Fitting a minibinder to an N-acetyltransferase

A tryptophan sits in a loop of this target, an N-acetyltransferase from Hyphomicrobiales, offering a broad ring and a hydrogen-bond donor. The site around it also includes phenylalanines, stretches of loop backbone and a cluster of arginines. All structures and binding outcomes here are computed, not measured.

Target sequence: MRVAPELDGLEVREETGADTATIHNLVTCAFDSGLEARLVDRLRADGDLVLSLVAELNGKIVGYAGFSRLAIQGRALKATALAPVAVARTYRRRGIATALVREGIRRLEEADENLVFVLGDPPFYQRFGFDGRVARQYCAQWSGPAFMALELARRVEPDSRPKVQYPAAFDIFG

Starting binder: MSDEEIFREKKKEQREELLDEAKEKGLSDSKIKSFLYLFTQIFTTAFRDYFGDDIDEYFERRKEIKLEYLR

In silico complex, binder last:
């Protein structure tokens, strides 16, 4: 993982049980809302988190990225949803979100995952290879210009638009 | 006023504008909830690591993405 000079000592690691309250508070503050933090808590409780990564700098958790299991209807594809991505307000614009996303992708590649889906800012996510054209091959509730997908270990070319099924925890968003 | 305060103020203004547009187009409550989630994800993520442009230009570029969901 490449770290910008002002981030010497940044570590991206999996969460531990001791981190859960800190993650909740970080996500709540980053979004100015309890909804995304409740999403993470529910995904954890339901066993739906595939990766749950924290960024730690000088012993302080300063960022979070969650990757949760997605089901692809009628396909034996391993897919995850990247959400949420949160960075502590005083540590923004230092590349912490970039570090979290890159490390998450690297670990999912090692685990032979096929796809990662994201709903977010296209200029930011396109830098990692997320592509709306890939996402349009699937049917999802957030289909549209901000819905993107990244193909990982092997080429995926569905001959129809299979449905992407998000975990029940996402029902809080409608 | 700090960059964060300016960003949050403009985010609030654009959110209200786009929500009014969605209501004018008669979107269902479910589509409005999904639209608000999209709005949150775009702005919160982008502000964290990628805010190198003029703040007005930043908001204008992202407004078009959100308007596509309303078409």
């Amino acid at each position: 993982m490449r770290v910008a000079p002002e981030l010497d000592g940044l570590e991206v690691r999996e969460e531990t049980g001791a981190d859960t309250a800190t993650i909740h508070n970080l996500v709540t503050c980053a979004f100015d809302s309890g909804l995304e933090a409740r999403l993470v808590d529910r995904l954890r409780a339901d066993g739906d988190l595939v990766l749950s990564l924290v960024a730690e700098l000088n012993g302080k958790i300063v960022g979070y990225a969650g990757f949760s299991r997605l089901a692809i209807q009628g396909r034996a594809l391993k897919a995850t949803a990247l959400a949420p991505v949160a960075v502590a307000r005083t540590y923004r614009r230092r590349g912490i979100a970039t570090a979290l996303v890159r490390e998450g992708i690297r670990r999912l590649e090692e685990a032979d995952e096929n796809l990662v889906f994201v709903l977010g800012d296209p200029p930011f996510y396109q830098r990692f290879g997320f592509d709306g054209r890939v996402a349009r091959q699937y049917c999802a509730q957030w289909s549209g210009p901000a819905f993107m997908a990244l193909e990982l270990a092997r080429r995926v070319e569905p001959d129809s638009r299979p449905k992407v099924q998000y975990p029940a925890a996402f029902d809080i968003f409608g | 006023m700090s960059d964060e305060e300016i960003f949050r103020e403009k985010k609030k203004e654009q959110r209200e504008e786009l929500l009014d547009e969605a209501k004018e187009k008669g979107l269902s409550d479910s589509k409005i909830k999904s639209f608000l989630y999209l709005f949150t994800q775009i702005f919160t993520t982008a502000f964290r690591d990628y805010f190198g442009d003029d703040i007005d230009e930043y908001f204008e570029r992202r407004k078009e993405i959100k308007l596509e969901y309303l078409r």

The binder has three helices and 71 residues, so higher residue numbers always belong to the target. Its second helix runs across the site, its third meets the loop containing Trp142, and its first supplies salt bridges. Each variant is made from the best design so far and compared with it.

The binder bearing Arg48→Asn is predicted to engage the target far more tightly than the starting design. Arg48, in the second helix, lies against the target's Arg92, putting like charges together. Neutral Asn only brushes Arg92 and Arg93, so the gain plausibly comes from relieving repulsion. The binder also repositions, bringing its Gln41 against Leu119. Asn48 is carried forward.

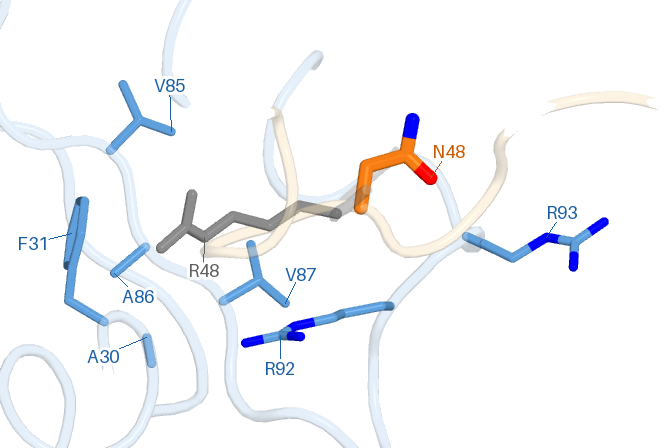
Arg48→Asn near the target's Val85, Val87, Arg92 and Arg93, with the old side chain gray, the new one orange and target residues blue. The close-ups each come from a single predicted structure, whose polar contacts are dashed; only those that persist from model to model count as bonds in the text.

With Lys33→Ala, the modelled interaction is severely undermined. Lys33, in the second helix, only grazes the target's last residues, Ile172 to Gly174, and Ala grazes just Phe173. Such light contact hardly explains the loss, though the binder's neighboring Ser34 also gives up its hydrogen bonding to Trp142. Lys33 stays.

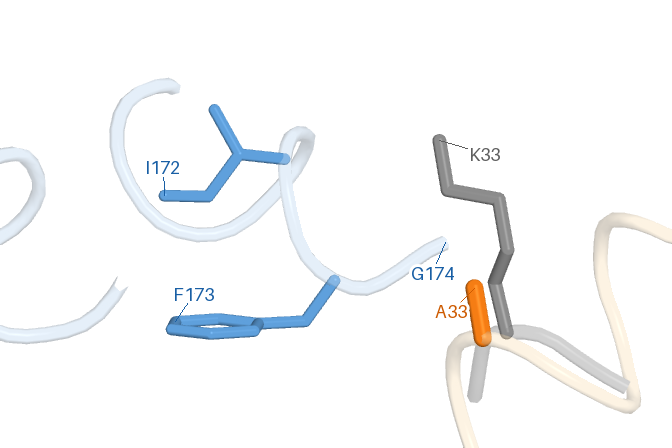
Lys33→Ala beside the target's Ile172, Phe173 and Gly174.

Tyr37→Asn + Ile42→Tyr + Asn48→Trp, all in the second helix, produces looser predicted binding. Tyr37 rests against Leu119, Trp142 and Phe173, a hydrophobic patch that small, polar Asn scarcely reaches. The binder moves, Tyr42 leaves Ala146 to occupy that patch, and Trp48 lies against Arg89 and Arg92. These new contacts apparently fail to compensate, and the set is dropped.

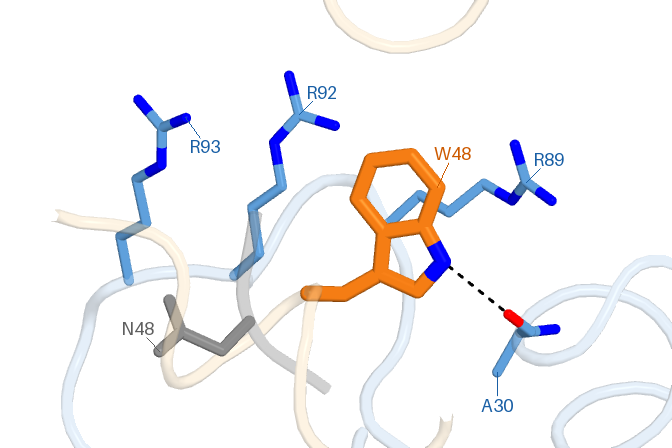
Asn48→Trp among the target's Ala30, Arg89, Arg92 and Arg93.

The Ser30→Lys + Thr45→Asp + Phe47→Trp variant shows better predicted binding. Along the second helix, Lys30 settles against Gly174, which Ser only skimmed. Asp45 trades a backbone hydrogen bond with Arg92 for one with Tyr125, whose hydroxyl suits a carboxylate. Position 47 leaves a hydrophobic patch around Val85 and Phe124 for Arg92 and Arg93, fitting partners for an indole ring. The repositioned binder also forms salt bridges from Asp3 and Glu4 to those arginines. The credit cannot be divided, and all three replacements are kept.

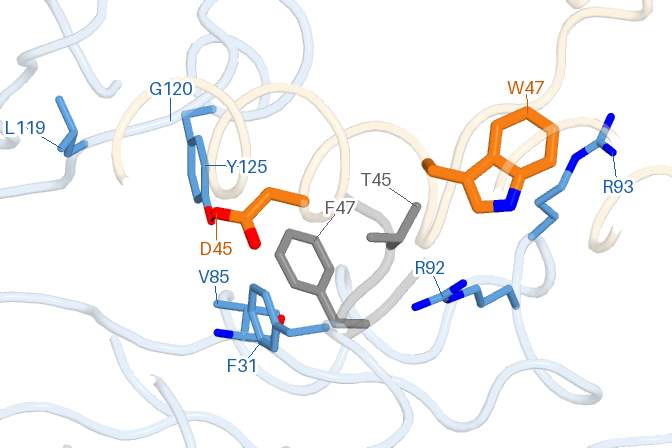
Phe47→Trp and Thr45→Asp near the target's Arg92, Arg93 and Tyr125, with the old binder overlaid on the new pose.

Next comes Tyr37→Gly + Thr40→Val + Asp45→Lys, and this binder is expected to bind far more weakly. Gly37 has no side chain to cover Leu119, Trp142 and Phe173. Val40 loses Thr's contact with the target's Phe31, while Lys45 reverses the charge and forfeits the hydrogen bond to Tyr125. The binder shifts, and any of these losses could matter. None of the replacements is kept.

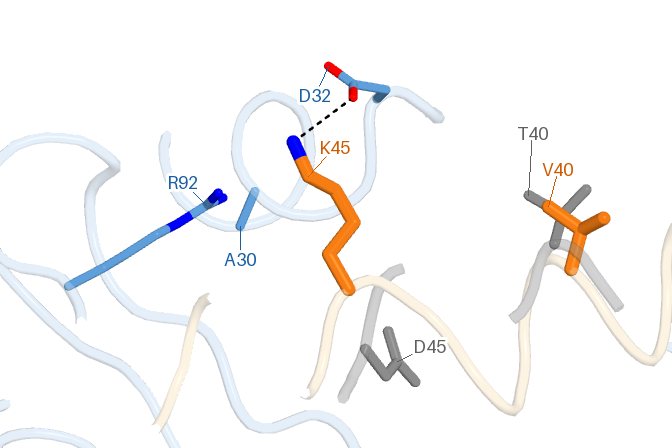
Asp45→Lys and Thr40→Val with the target's Ala30, Asp32 and Arg92, the old binder overlaid on the new pose.

The binder bearing Tyr37→Phe is predicted to engage the target about as tightly as the best design so far. Phe keeps the contacts with Leu119, Trp142 and Phe173 and adds Phe170, suggesting that the ring matters more than the hydroxyl. With no clear gain, Tyr37 remains.

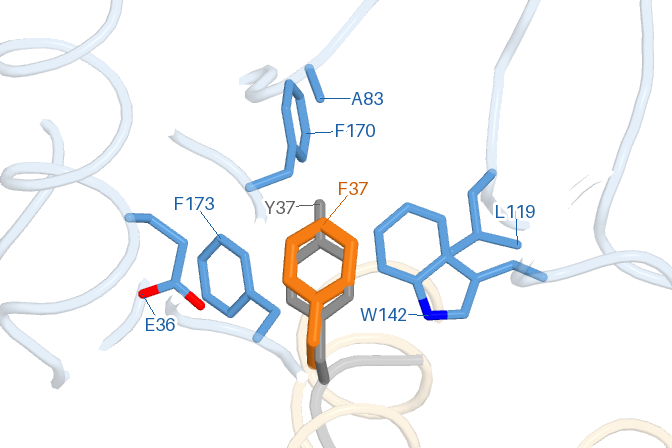
Tyr37→Phe among the target's Leu119, Trp142, Phe170 and Phe173.

With Phe7→Leu + Ile42→Glu, the computed interaction is badly undermined. Phe7, in the first helix, has only a glancing contact with Arg92, which Leu lacks. Ile42 nestles against Gly120, Asp121 and Ala146, whereas Glu finds no lasting partner. An acid is probably ill suited beside Asp121, although the salt bridge from the binder's Asp3 to Arg93 disappears too. The pair is dropped.

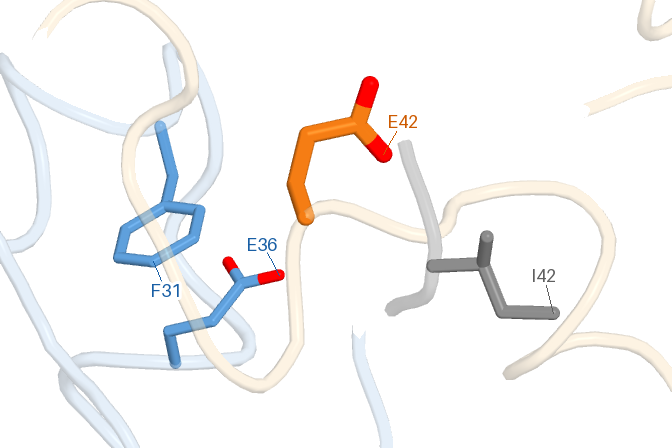
Ile42→Glu with the target's Phe31 and Glu36, the old binder overlaid on the new pose.

Phe7→Met + Asp49→Thr + Tyr69→Arg produces much looser predicted binding. The variant cannot be placed reliably, so only the old contacts are informative. Phe7 is peripheral, and Asp49, in the loop after the second helix, hydrogen-bonds to Gly95, Ala97 and Thr98. Tyr69, in the third helix, lies along Ser143 to Ala146 and hydrogen-bonds to that loop's backbone, a fit that flexible Arg may struggle to reproduce. The set is discarded.

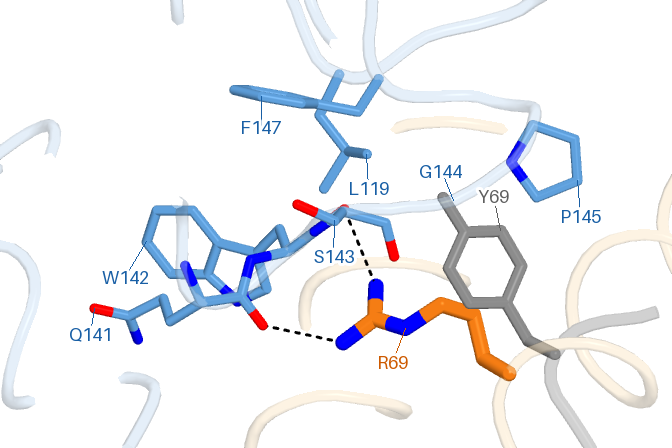
Tyr69→Arg beside the target's Trp142, Ser143, Gly144 and Pro145.

The Arg62→Lys variant shows poorer predicted binding. From the third helix, either side chain touches Asp121 and forms a salt bridge with it, so the contacts do not explain the difference. Arginine's flat guanidinium group may simply pair better with the carboxylate. Arg62 stays.

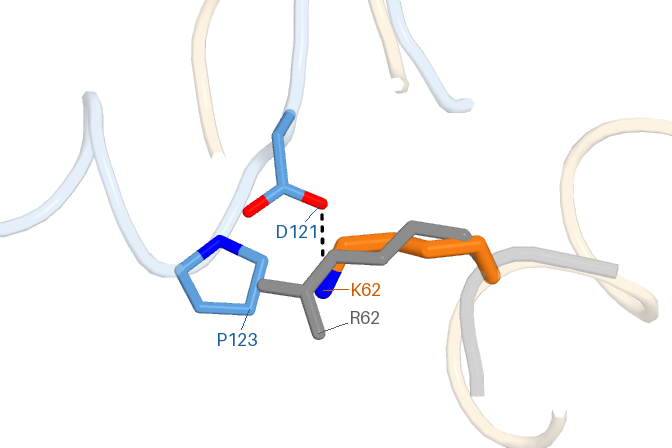
Arg62→Lys beside the target's Asp121 and Pro123.

Next is Tyr37→Phe + Gln41→Thr + Trp47→Lys, and this binder is expected to bind more weakly. It shifts until Phe37 merely skims Phe173. Thr41, like Gln before it, makes only light contacts, while Lys47 gives up Trp's place against Arg92 and Arg93, which would repel its charge. Since Phe37 alone is tolerated, suspicion falls on the other replacements or the combination. None is kept.

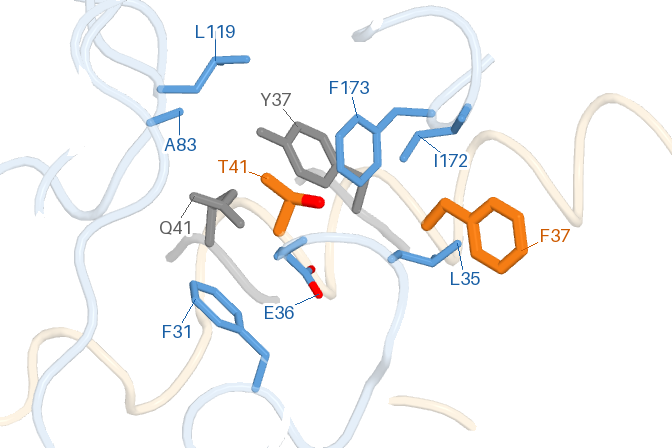
Tyr37→Phe and Gln41→Thr near the target's Phe31, Glu36, Leu119 and Phe173.

The binder bearing Leu38→Val + Lys66→Tyr is predicted to engage the target more tightly. In the second helix, Val38 keeps Leu's contact with Leu119 and adds Trp142, while the binder's Asp45 gains a hydrogen bond to the backbone of Asp121. Position 66, in the third helix, makes no lasting target contact as either residue. A snugger fit for compact Val is a plausible cause, though Tyr66 could help indirectly. Both are carried forward.

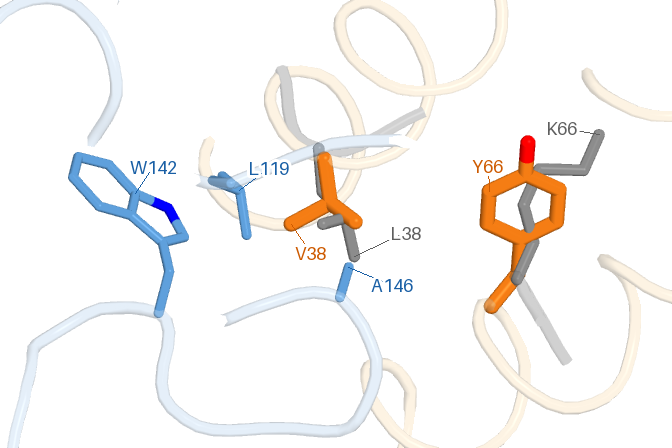
Leu38→Val and Lys66→Tyr with the target's Leu119, Trp142 and Ala146.

With Ile65→Val, the modelled interaction is essentially undisturbed. Ile65, in the third helix, touches Pro122 and Pro145, and the shorter Val reaches only Pro145. The Pro122 contact seems dispensable, but nothing is gained and Ile65 remains.

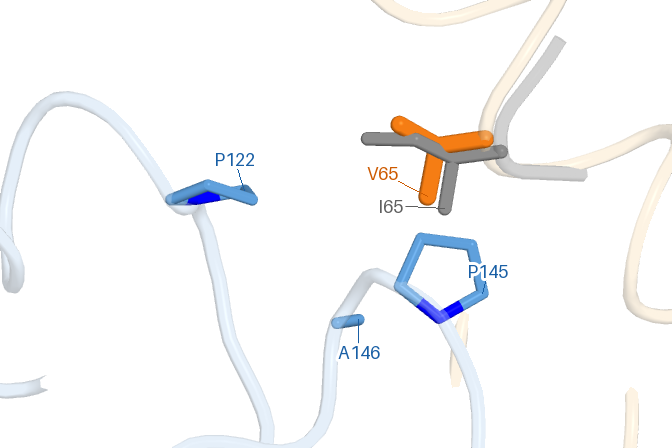
Ile65→Val near the target's Pro122, Pro145 and Ala146.

Arg8→Pro + Asp45→Glu produces far looser predicted binding. Pro8 removes a salt bridge to the target's Asp32 and may distort the first helix. The longer Glu45 still hydrogen-bonds to Tyr125 but swaps the backbone of Asp121 for that of Val85. The binder's Asn48 and Tyr69 also lose some backbone hydrogen bonding. Either replacement could be responsible, and both are dropped.

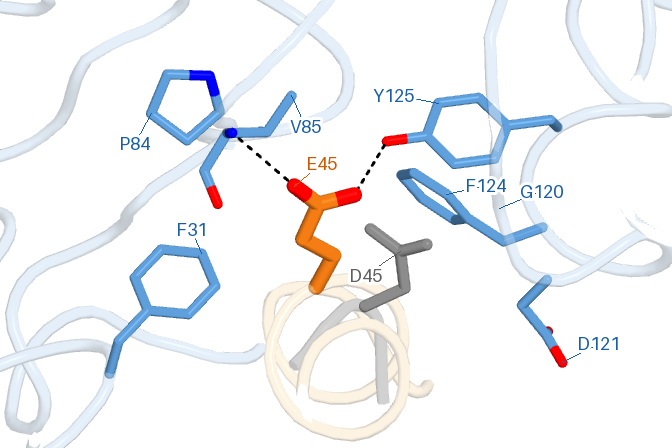
Asp45→Glu among the target's Phe31, Val85, Asp121 and Tyr125.

The Arg8→Glu + Thr44→Ile variant shows essentially unchanged predicted binding. Glu8 loses the salt bridge to the target's Asp32, while Ile44, in the second helix, rests against the target's Phe31 as Thr does. Unless Ile masks a loss, that bridge matters little and is unlikely to explain the previous result. Neither replacement is adopted.

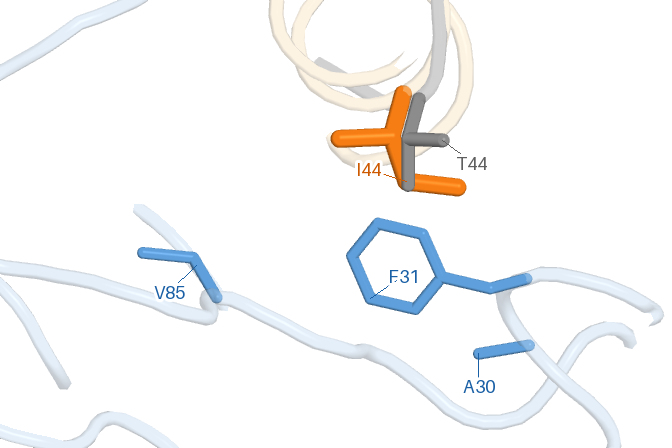
Thr44→Ile near the target's Ala30, Phe31 and Val85.

Then comes Asn48→Val + Tyr69→Ile, and this binder is expected to bind far more weakly. In the best design so far, Asn48 hydrogen-bonds to the backbone of Val85 and Val87, and Tyr69 to that of Trp142, Gly144 and Ala146. Neither new side chain can form hydrogen bonds, leaving Val48 against Arg92 and Ile69 against only Pro145. Both losses probably contribute, and the pair is discarded.

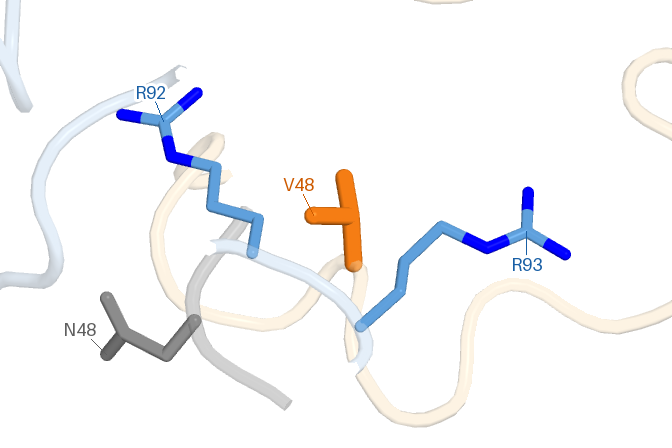
Asn48→Val beside the target's Arg92 and Arg93, with the old binder overlaid on the new pose.

The binder bearing Asp49→Thr is predicted to engage the target about as tightly as the best design so far. Thr keeps the contact with Phe124 but loses hydrogen bonds to Gly95 and Thr98, which appear expendable here. This suggests that the earlier loss with Thr49 owes more to Arg69 or Met7. Asp49 remains.

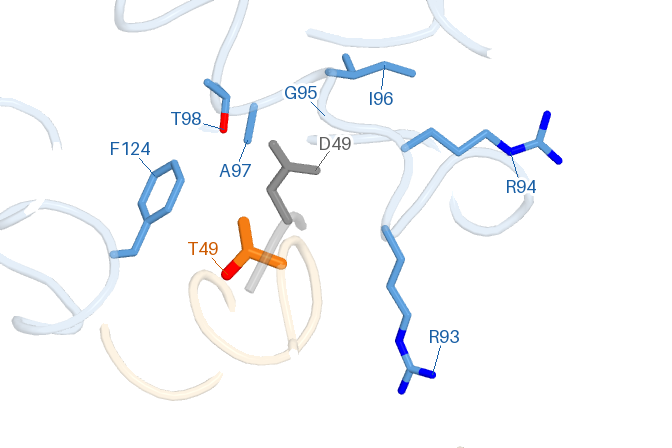
Asp49→Thr near the target's Gly95, Ala97, Thr98 and Phe124.

The best design overall carries Ser30→Lys + Leu38→Val + Thr45→Asp + Phe47→Trp + Arg48→Asn + Lys66→Tyr. It is predicted to bind far better than the start, with a confidently modelled interface.

Final binder: MSDEEIFREKKKEQREELLDEAKEKGLSDKKIKSFLYVFTQIFTDAWNDYFGDDIDEYFERRKEIYLEYLR

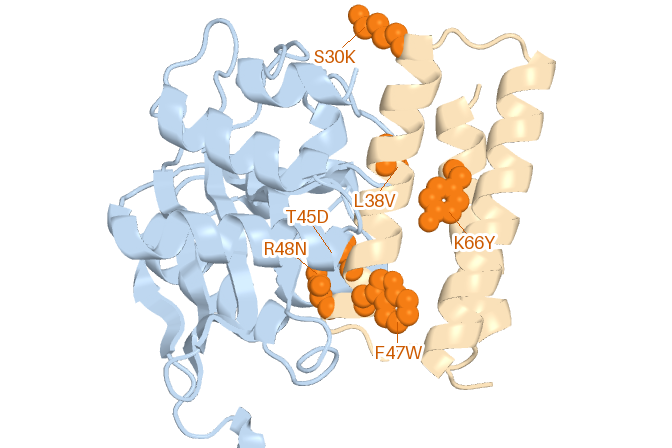
The final complex, with the target pale blue, the binder pale orange and side chains that differ from the start as orange spheres.

The predictions favor a binder that covers Leu119, Trp142 and Phe173 with an aromatic ring at position 37, supported by Val38, and places hydrophobic Ile42 against Gly120 and Ala146. They favor Asp45 toward Tyr125, Trp47 against Arg92, neutral Asn48 reaching the backbone of Val85 and Val87, and Tyr69 along the Trp142 loop, though most of these preferences rest on combined replacements. Single replacements support keeping Lys33 and Arg62, while positions 49 and 65 tolerate modest changes. The things to avoid appear to be positive charge facing Arg92, an acid at 42, small side chains at 33 or 37, proline in the first helix, and loss of the backbone-binding groups at 48 and 69.